The binder covers a patch of strands and loops on a bacterial 5-hydroxyisourate hydrolase, where hydrophobic side chains lie beside several charged ones. It is an antibody Fv, numbered sequentially along each chain. Every structure here is computed, and every verdict on binding comes from those models rather than from measurement.

Target sequence: MGRLTTHILDTSHGGPAQSVDVRLFAIGDARELVASATTNEDGRTPRPLLDGELMVTGTYELEFDVGAYFRERGVQLAEPAFLGTVVIRFSVTGGENYHVPLLVSPWSYSTYRGS

Starting design: VH: QVQLVQSGAEVKKPGASVKVSCKASGYTFTSSSINWMRQAPGQGLEWMGWIRTYNGATTYADKFQGRVTFTLDTSISTAYMELSRLRSDDTAVYYCARRNFKIRAGYGGLAIWGQGTLVTVSS VL: DVVMTQSPLSLPVTLGQPASISCRSSQSLNYNNVLILLHWYLQKPGQSPQLLIYLASNRASGVPDRFSGSGSGTDFTLKISRVEAEDVGVYYCMQEYESPRTFGQGTKLEIK

Co-folded model of the target and the binder:
């Protein structure tokens, strides 16, 4: 019935990124926080960020606190980190499923619309 | 003005079906879902389910699964609720309602309600 | 199903005095760590329900500032700072955390 999900893969270690803080903002006249979560051992949020009737057509931004994640894993990063918080802006149509994963290393990231 | 206008009162016998209409005006019909509730005389509100007007996808409360059907006619901006195999305890006022998607991207409850449709089930 | 329990069920109030209505859910209504999927409605005599408070604490359009909502998790409160004659009716809390969506039993507010 429509859901928004994410998944974080740490490409520098080849596995899921656990314990990354994730925030979702709805973008309109203001930027409003509408979901937050921390990734589990599979690099996923425990439940969809938005689901069902809450999956509203619009523009959104995801924030991923990847700098804190890499520091916790012992990676030496500059201060401030090159990638501290990754921000992805995207749009959805209500009633459709959107999977917006993050592939990340300390120095690069990518995203795509998954299934 | 944004409005939901429902069909008139109905009297039905046990075992029959009823179909209540909910006509929307003042907004783009496919931009919002329609929720259905009912209220038995002297009782509280009961949620029955919702339909996404964009694609017709439905969710029914388990209590009504198998007896209720939500449908749409987008050409006249109208949602329908049909309840079959009526019993006397289905006597209630039936409401349609929608969200106001201008606030918090539409997370803000059911802001617009129809006027209600009394369905009386008696032998 | 999430059970919504309101108290009191009957609330006679002297005109101009404050009123407070409690709503308790059988499980937390905190969705995605941000949204609290709890709403308040007023049904005036002979009318359809009208939205008063959404997401626990936000007033709907046109609702006077004498109405306020608070709470999170399982415990919620609707307050009216000074009750007016137009506030008479039945107040319902509603959860949208999970299906089926459910309402409290209602609190009937009357002027005594």
């Amino acid at each position: 019935m429509g859901r928004l999900t994410t998944h974080i893969l740490d490409t520098s270690h080849g596995g899921p990124a656990q314990s990354v803080d994730v925030r979702l903002f709805a973008i309109g006249d203001a930027r409003e926080l509408v979901a937050s979560a921390t990734t589990n051992e599979d690099g996923r949020t425990p439940r969809p960020l938005l689901d069902g009737e809450l999956m509203v057509t619009g523009t959104y931004e995801l924030e991923f606190d990847v700098g804190a994640y890499f520091r916790e894993r012992g990676v030496q990063l500059a201060e401030p980190a090159f990638l501290g918080t990754v921000v992805i802006r995207f749009s959805v149509t209500g009633g459709e499923n959107y999977h917006v994963p993050l592939l990340v290393s300390p120095w690069s990231y990518s995203t795509y619309r998954g299934s | 003005q944004v409005q939901l206008v429902q069909s008139g009162a109905e009297v039905k016998k046990p075992g029959a079906s009823v179909k209540v209409s909910c006509k929307a005006s003042g907004y783009t019909f496919t931009s919002s879902s329609i929720n259905w509730m009912r209220q038995a005389p002297g009782q509280g509100l009961e949620w029955m389910g919702w339909i996404r007007t964009y694609n017709g996808a439905t969710t029914y409360a388990d209590k009504f699964q198998g007896r209720v059907t939500f449908t749409l006619d987008t050409s006249i901006s109208t949602a329908y609720m049909e309840l079959s195999r009526l019993r006397s305890d289905d006597t209630a006022v039936y409401y349609c309602a929608r969200r106001n998607f201008k606030i918090r991207a539409g997370y803000g409850g059911l802001a617009i309600w129809g006027q209600g449709t009394l369905v009386t089930v008696s032998s | 199903d999430v059970v919504m329990t309101q108290s009191p069920l009957s609330l006679p109030v002297t005109l101009g005095q404050p009123a407070s209505i409690s709503c308790r859910s059988s499980q937390s209504l905190n969705y995605n760590n941000v949204l609290i999927l709890l709403h308040w409605y007023l049904q005036k005599p002979g009318q359809s329900p009208q939205l008063l408070i959404y997401l626990a604490s936000n007033r709907a359009s046109g609702v006077p500032d004498r109405f306020s909502g608070s709470g999170s998790g399982t415990d919620f409160t609707l307050k009216i700072s000074r009750v007016e004659a137009e506030d008479v009716g039945v107040y319902y809390c509603m959860q949208e955390y999970e299906s089926p969506r459910t309402f409290g039993q209602g609190t009937k507010l009357e002027i005594k």

## Candidate 1

Problem: Heavy-chain R52 hydrogen-bonds to the backbone of target M1 and G52 and rests against G94 and G95, while heavy-chain A57 touches target M1. What do R52→Y and A57→E do together?

Solution: The pair ranks worse than the start, which remains the running best. The model cannot place this binder reliably, so contacts offer no explanation.

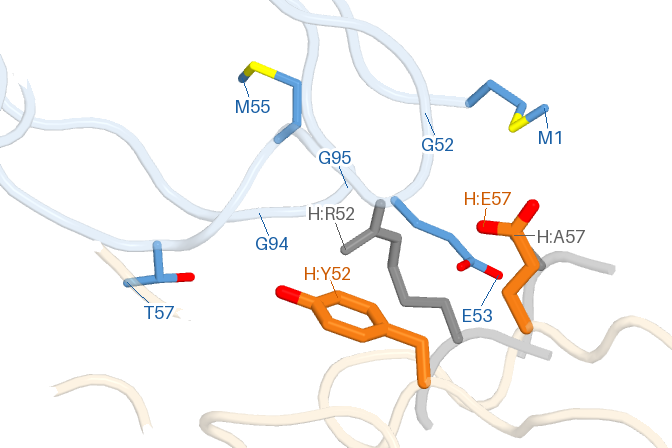
Heavy-chain R52→Y and A57→E, old side chains gray and new ones orange, with target residues including M1, G52, G94 and G95 in blue. These views use one predicted model apiece and draw its polar contacts as dashes; a bond that most other predictions lack is treated as absent in the text.

## Candidate 2

Problem: What if heavy-chain R52→Y alone replaces that backbone-bonding arginine?

Solution: It is predicted to diminish binding. Tyrosine still meets target G94 and G95 but makes neither hydrogen bond, and heavy-chain W50 loses target G52. A rigid ring may fit poorly against these loops.

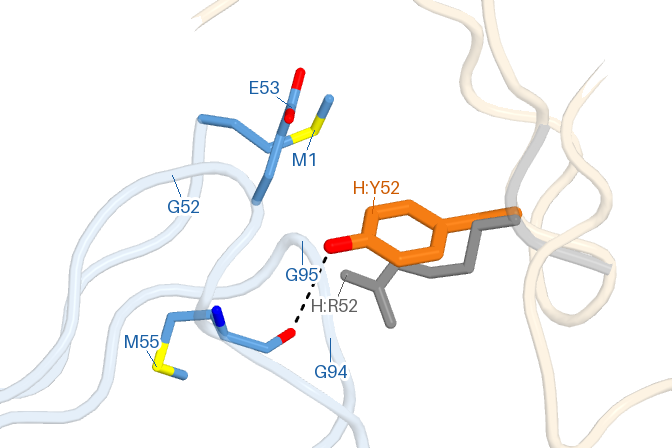
Heavy-chain R52→Y near target M1, G52, G94 and G95, with the old binder overlaid on the new pose.

## Candidate 3

Problem: Heavy-chain A57 lies against target M1. How does A57→D fare?

Solution: It ranks far better and becomes the running best. Aspartate only grazes target M1 and G95, so contacts do not explain the gain. Its charge may complement the target's amino terminus or steady heavy-chain R52; the earlier glutamate came with an unfavorable partner and is no fair comparison.

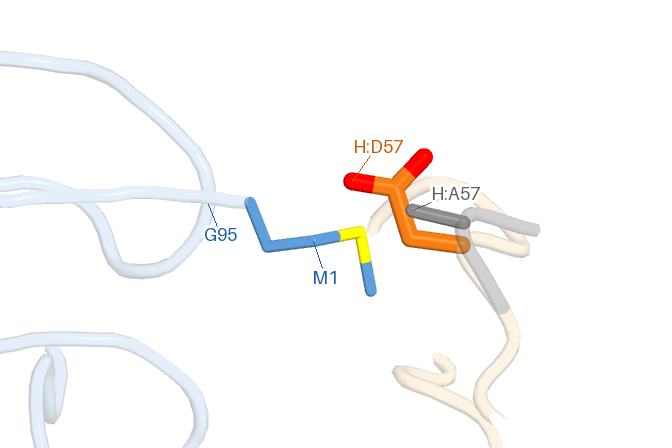
Heavy-chain A57→D beside target M1 and G95.

## Candidate 4

Problem: Heavy-chain S33 hydrogen-bonds to target E53. Heavy-chain Y107 sits among target V34, L50, L54, V56 and Y60, bonding to Y60. What follows from S33→Y with Y107→W?

Solution: Affinity is expected to be greatly reduced. Tryptophan keeps the same neighbors, but both positions lose their hydrogen bonds. Heavy-chain N35 also loses its bond to target E53, and heavy-chain R52 its backbone bonds. Either larger ring could be crowding the interface.

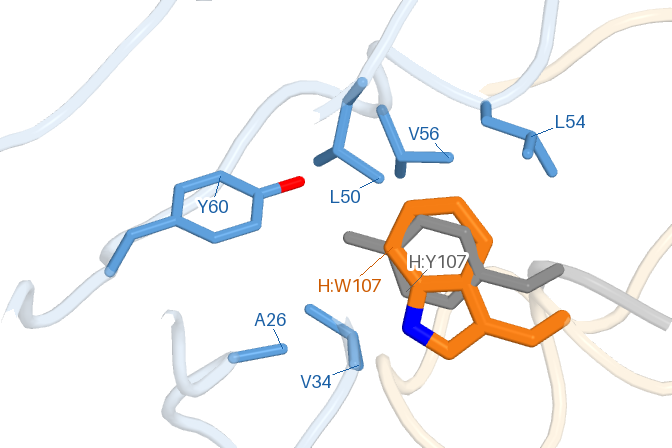
Heavy-chain Y107→W among target A26, V34, L50, L54, V56 and Y60.

## Candidate 5

Problem: Heavy-chain R104 now only skims target E32 and L33, heavy-chain Y107 occupies the hydrophobic patch, and light-chain R101 forms a salt bridge with target E53. How do R104→V, Y107→M and R101→K perform together?

Solution: They are predicted to boost binding, and all three carry forward. Valine touches target E32, methionine covers target V34, L50, L54 and Y60, and lysine keeps the bridge. Heavy-chain K102 gains a bridge to target D29, and heavy-chain I103 reaches target V56 and G58. Flexible methionine may let CDR-H3 settle, though no replacement earns individual credit.

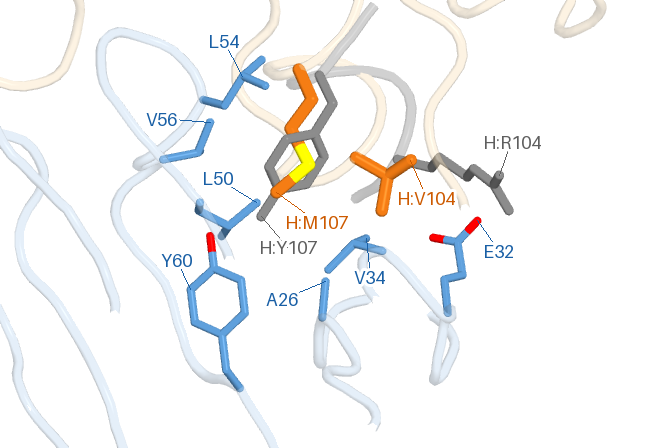
Heavy-chain Y107→M and R104→V with target E32, V34, L50, L54 and Y60.

## Candidate 6

Problem: Heavy-chain S31, in CDR-H1, has no lasting contact with the target. What does S31→E do?

Solution: The ranking is essentially unchanged, and serine stays. Glutamate finds no steady partner either, probably because the position lies too far from the target.

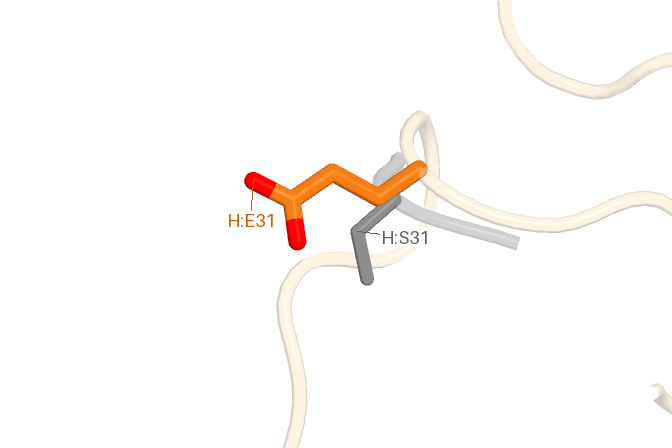
Heavy-chain S31→E, with no target residue near enough to draw.

## Candidate 7

Problem: Neither heavy-chain T53 in CDR-H2 nor light-chain N30 in CDR-L1 steadily touches the target. What comes of T53→P with N30→L?

Solution: The pair is computed to be favorable and joins the running best. Neither new residue makes steady contact, but light-chain Y31 and N32 trade backbone bonds at target D51 and V34 for bonds at P48, and light-chain N32 meets target R47. An effect on loop shape is plausible, from either replacement.

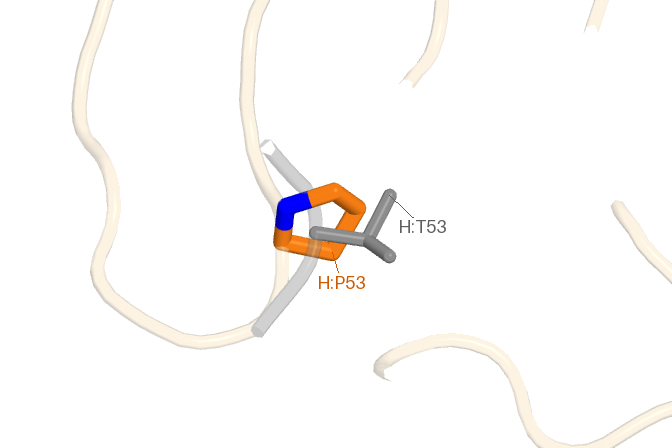
Heavy-chain T53→P, with no target residue in drawing range.

## Candidate 8

Problem: Light-chain N32 touches target A35 and R47 and bonds to the backbone of S36, P48 and L49. How does N32→K compare?

Solution: It ranks about level and is not kept. Lysine retains the bonds to target S36 and P48 and forms a salt bridge with D51, but sits near positive R47. Attraction and repulsion may cancel.

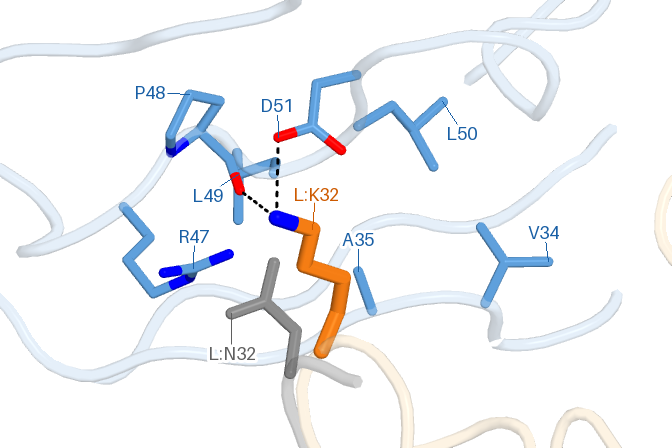
Light-chain N32→K near target A35, R47, P48, L49 and D51.

## Candidate 9

Problem: Heavy-chain N35 bonds to target E53, heavy-chain I103 covers target A26, V56, G58 and Y60, and heavy-chain G106 brushes target E53 and V56. What do N35→S, I103→V and G106→D yield?

Solution: By the model, this candidate is far less likely to bind. Serine loses target E53, valine keeps only A26 and Y60, and aspartate presses against V56. The missing bond, thinner packing and a charge against hydrophobic surface could each contribute.

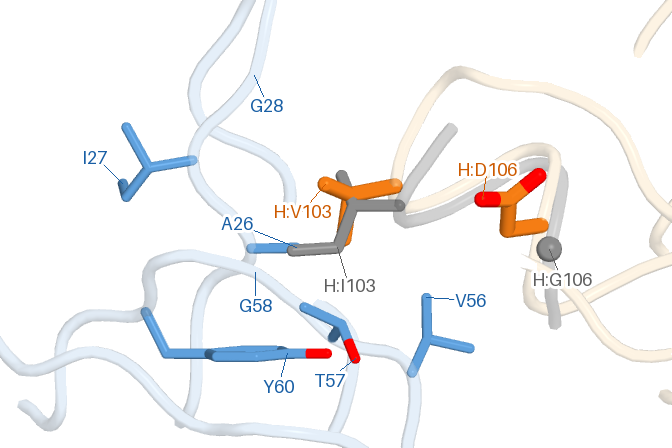
Heavy-chain I103→V and G106→D with target A26, V56, G58 and Y60.

## Candidate 10

Problem: Heavy-chain V104 rests against target E32. What happens when V104→R restores the original residue?

Solution: Predicted binding holds about steady, and valine stays. Arginine forms a salt bridge with target E32 and touches V34, but the cost of ordering and desolvating it may offset that. This suggests that candidate 5 owes its gain to its other replacements.

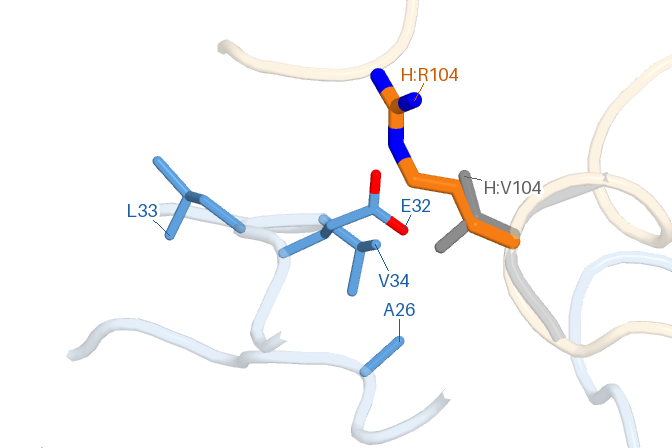
Heavy-chain V104→R beside target A26, E32, L33 and V34.

## Candidate 11

Problem: Heavy-chain R52 bonds to the backbone of target G52 and lies along G94 and G95. What is the effect of R52→N?

Solution: It is computed to be roughly neutral and is not adopted. Asparagine scarcely reaches target G95, while heavy-chain D57 gains a bond to the target M1 backbone. Arginine's contacts thus seem dispensable, and tyrosine's earlier penalty more likely reflects its shape.

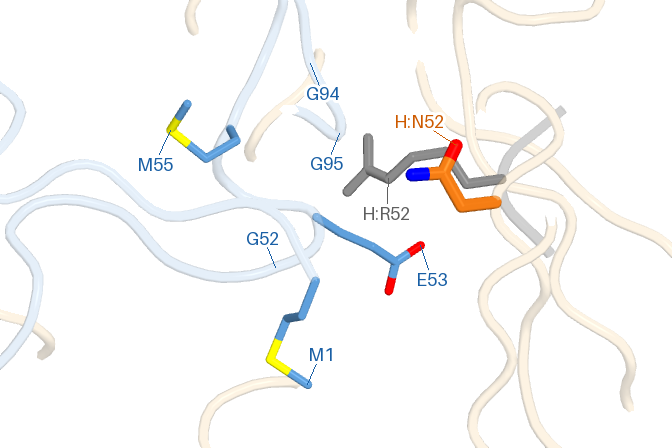
Heavy-chain R52→N near target M1, G52, G94 and G95.

## Candidate 12

Problem: Light-chain V34 lies along the target strand from L33 to S36. How does light-chain V34→Y do?

Solution: The replacement is expected to reduce affinity. Tyrosine keeps target L33 and V34 but loses A35 and S36, suggesting that a compact side chain follows this strand more closely.

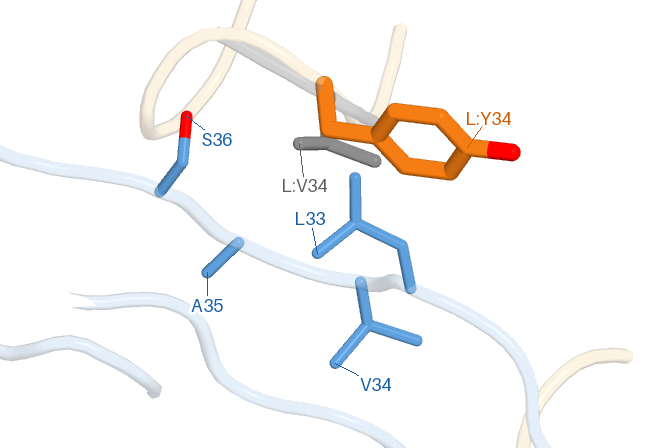
Light-chain V34→Y against target L33, V34, A35 and S36.

## Candidate 13

Problem: Heavy-chain N35 bonds to target E53, heavy-chain Y54 touches target T93 and bonds to E96, and light-chain L37 meets target L54. What results from N35→S, Y54→R and L37→V?

Solution: The trio ranks far worse. Serine hardly reaches target E53, arginine keeps only T93, and valine falls short of L54. Heavy-chain N55 also loses its bond to the target G95 backbone. Heavy-chain N35→S recurs from candidate 9, which makes it a suspect without isolating it.

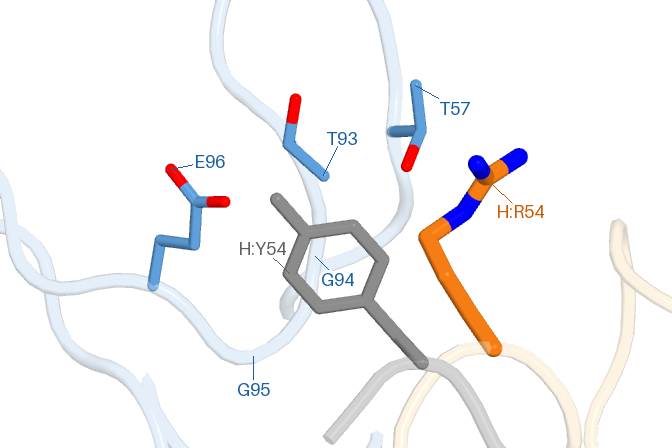
Heavy-chain Y54→R near target T93, G94, G95 and E96.

## Candidate 14

Problem: Heavy-chain R52 engages target G52, G94 and G95, heavy-chain I103 covers target A26, V56, G58 and Y60, and light-chain L37 touches target L54. Where do R52→Y, I103→F and L37→M leave the design?

Solution: The set is computed to be unfavorable. Tyrosine bonds to the backbone of target G94 instead of G52, phenylalanine adds I27 and G28, and methionine keeps L54, although light-chain L35 loses it. The tyrosine, unfavorable alone earlier, may be responsible.

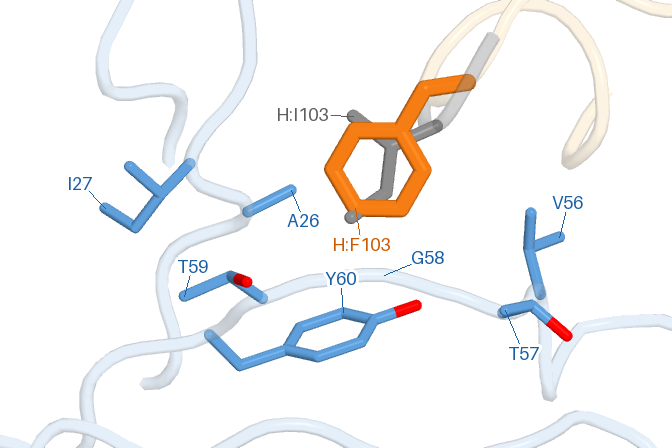
Heavy-chain I103→F among target A26, I27, V56, G58 and Y60.

## Candidate 15

Problem: Heavy-chain W50 leans on target E53. Light-chain Y31 touches target R47 and L54 and bonds to the P48 backbone, while light-chain Y97 bonds to target R47. What do W50→K, Y31→G and Y97→E bring?

Solution: They are predicted to diminish binding sharply. Lysine forms a salt bridge with target E53, but glycine offers only a backbone bond to R47, which glutamate merely grazes. Complementary charges apparently cannot make up for the lost aromatic surfaces.

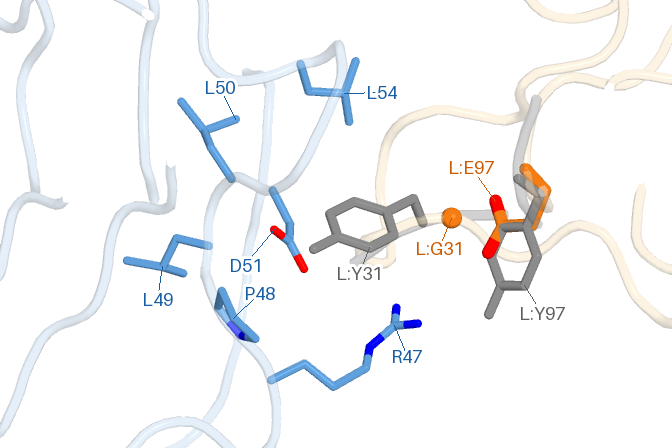
Light-chain Y31→G and Y97→E near target R47, P48 and L54.

## Candidate 16

Problem: Heavy-chain M107 contacts target V34, L50, L54 and Y60, and light-chain V34 follows target L33 to S36. How do heavy-chain M107→W and light-chain V34→F fare?

Solution: The model finds this candidate much less likely to bind. Tryptophan adds target A26, V56 and a bond to the L54 backbone, while phenylalanine loses A35 and S36, as tyrosine did. Despite the added contacts, the rings may be too bulky for these adjoining sites.

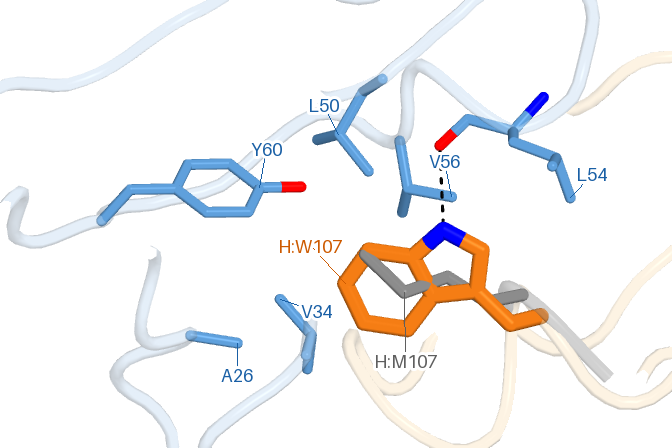
Heavy-chain M107→W among target A26, V34, L50, L54, V56 and Y60.

## Candidate 17

Problem: Light-chain L35 touches target V34 and L54, and light-chain Y97 bonds to target R47. What follows from L35→Y with Y97→E?

Solution: A large reduction in affinity is expected. The new tyrosine bonds to the target L33 backbone but leaves L54, and glutamate hardly meets R47. Heavy-chain I103 and M107 lose target Y60 and L50, respectively. Disturbed hydrophobic packing and the missing bond may both matter.

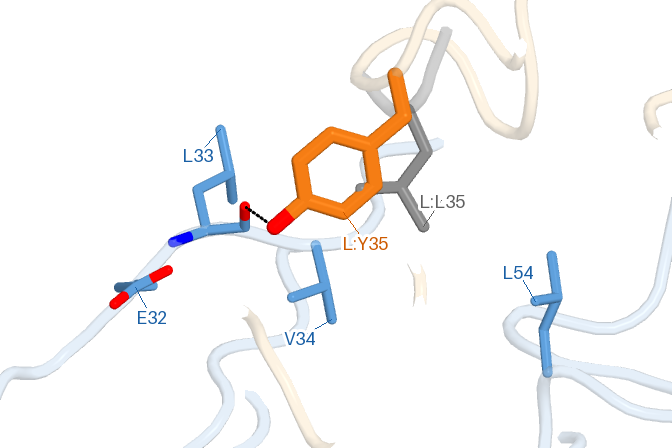
Light-chain L35→Y beside target E32, L33, V34 and L54.

## The resulting design

Candidate 7 is the overall best, ranking far better than the start with a confidently predicted interface. It carries heavy-chain T53→P, A57→D, R104→V and Y107→M, plus light-chain N30→L and R101→K.

Final design: VH: QVQLVQSGAEVKKPGASVKVSCKASGYTFTSSSINWMRQAPGQGLEWMGWIRPYNGDTTYADKFQGRVTFTLDTSISTAYMELSRLRSDDTAVYYCARRNFKIVAGMGGLAIWGQGTLVTVSS VL: DVVMTQSPLSLPVTLGQPASISCRSSQSLLYNNVLILLHWYLQKPGQSPQLLIYLASNRASGVPDRFSGSGSGTDFTLKISRVEAEDVGVYYCMQEYESPKTFGQGTKLEIK

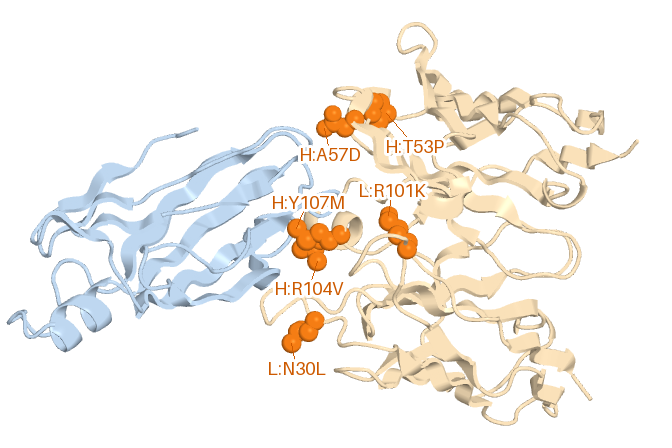
The final complex, with the target pale blue, the binder pale orange and side chains that differ from the start as orange spheres.

The predictions favor a binder that surrounds target E53 with hydrogen bonds from heavy-chain S33 and N35, packing from heavy-chain W50, and positive charges at heavy-chain 99 and light-chain 101. The hydrophobic patch around target V34, L54 and Y60 appears to suit medium-sized nonpolar residues: heavy-chain I103 and M107 and light-chain L35 and L37. Nearby, compact light-chain V34 follows the strand, while light-chain Y31, N32 and Y97 supply packing and hydrogen bonds around target R47. Aspartate at heavy-chain 57, near target M1, gives the clearest predicted gain from a single replacement.

The predictions disfavor tyrosine at heavy-chain 52 and light-chain 34. On evidence from combinations only, they also argue against tryptophan at heavy-chain 107, serine at heavy-chain 35 and glutamate at light-chain 97. Extra salt bridges to target E32 or D51 bring no clear computed benefit, so the models favor preserving close fit and the polar network around target E53 over simply adding contacts.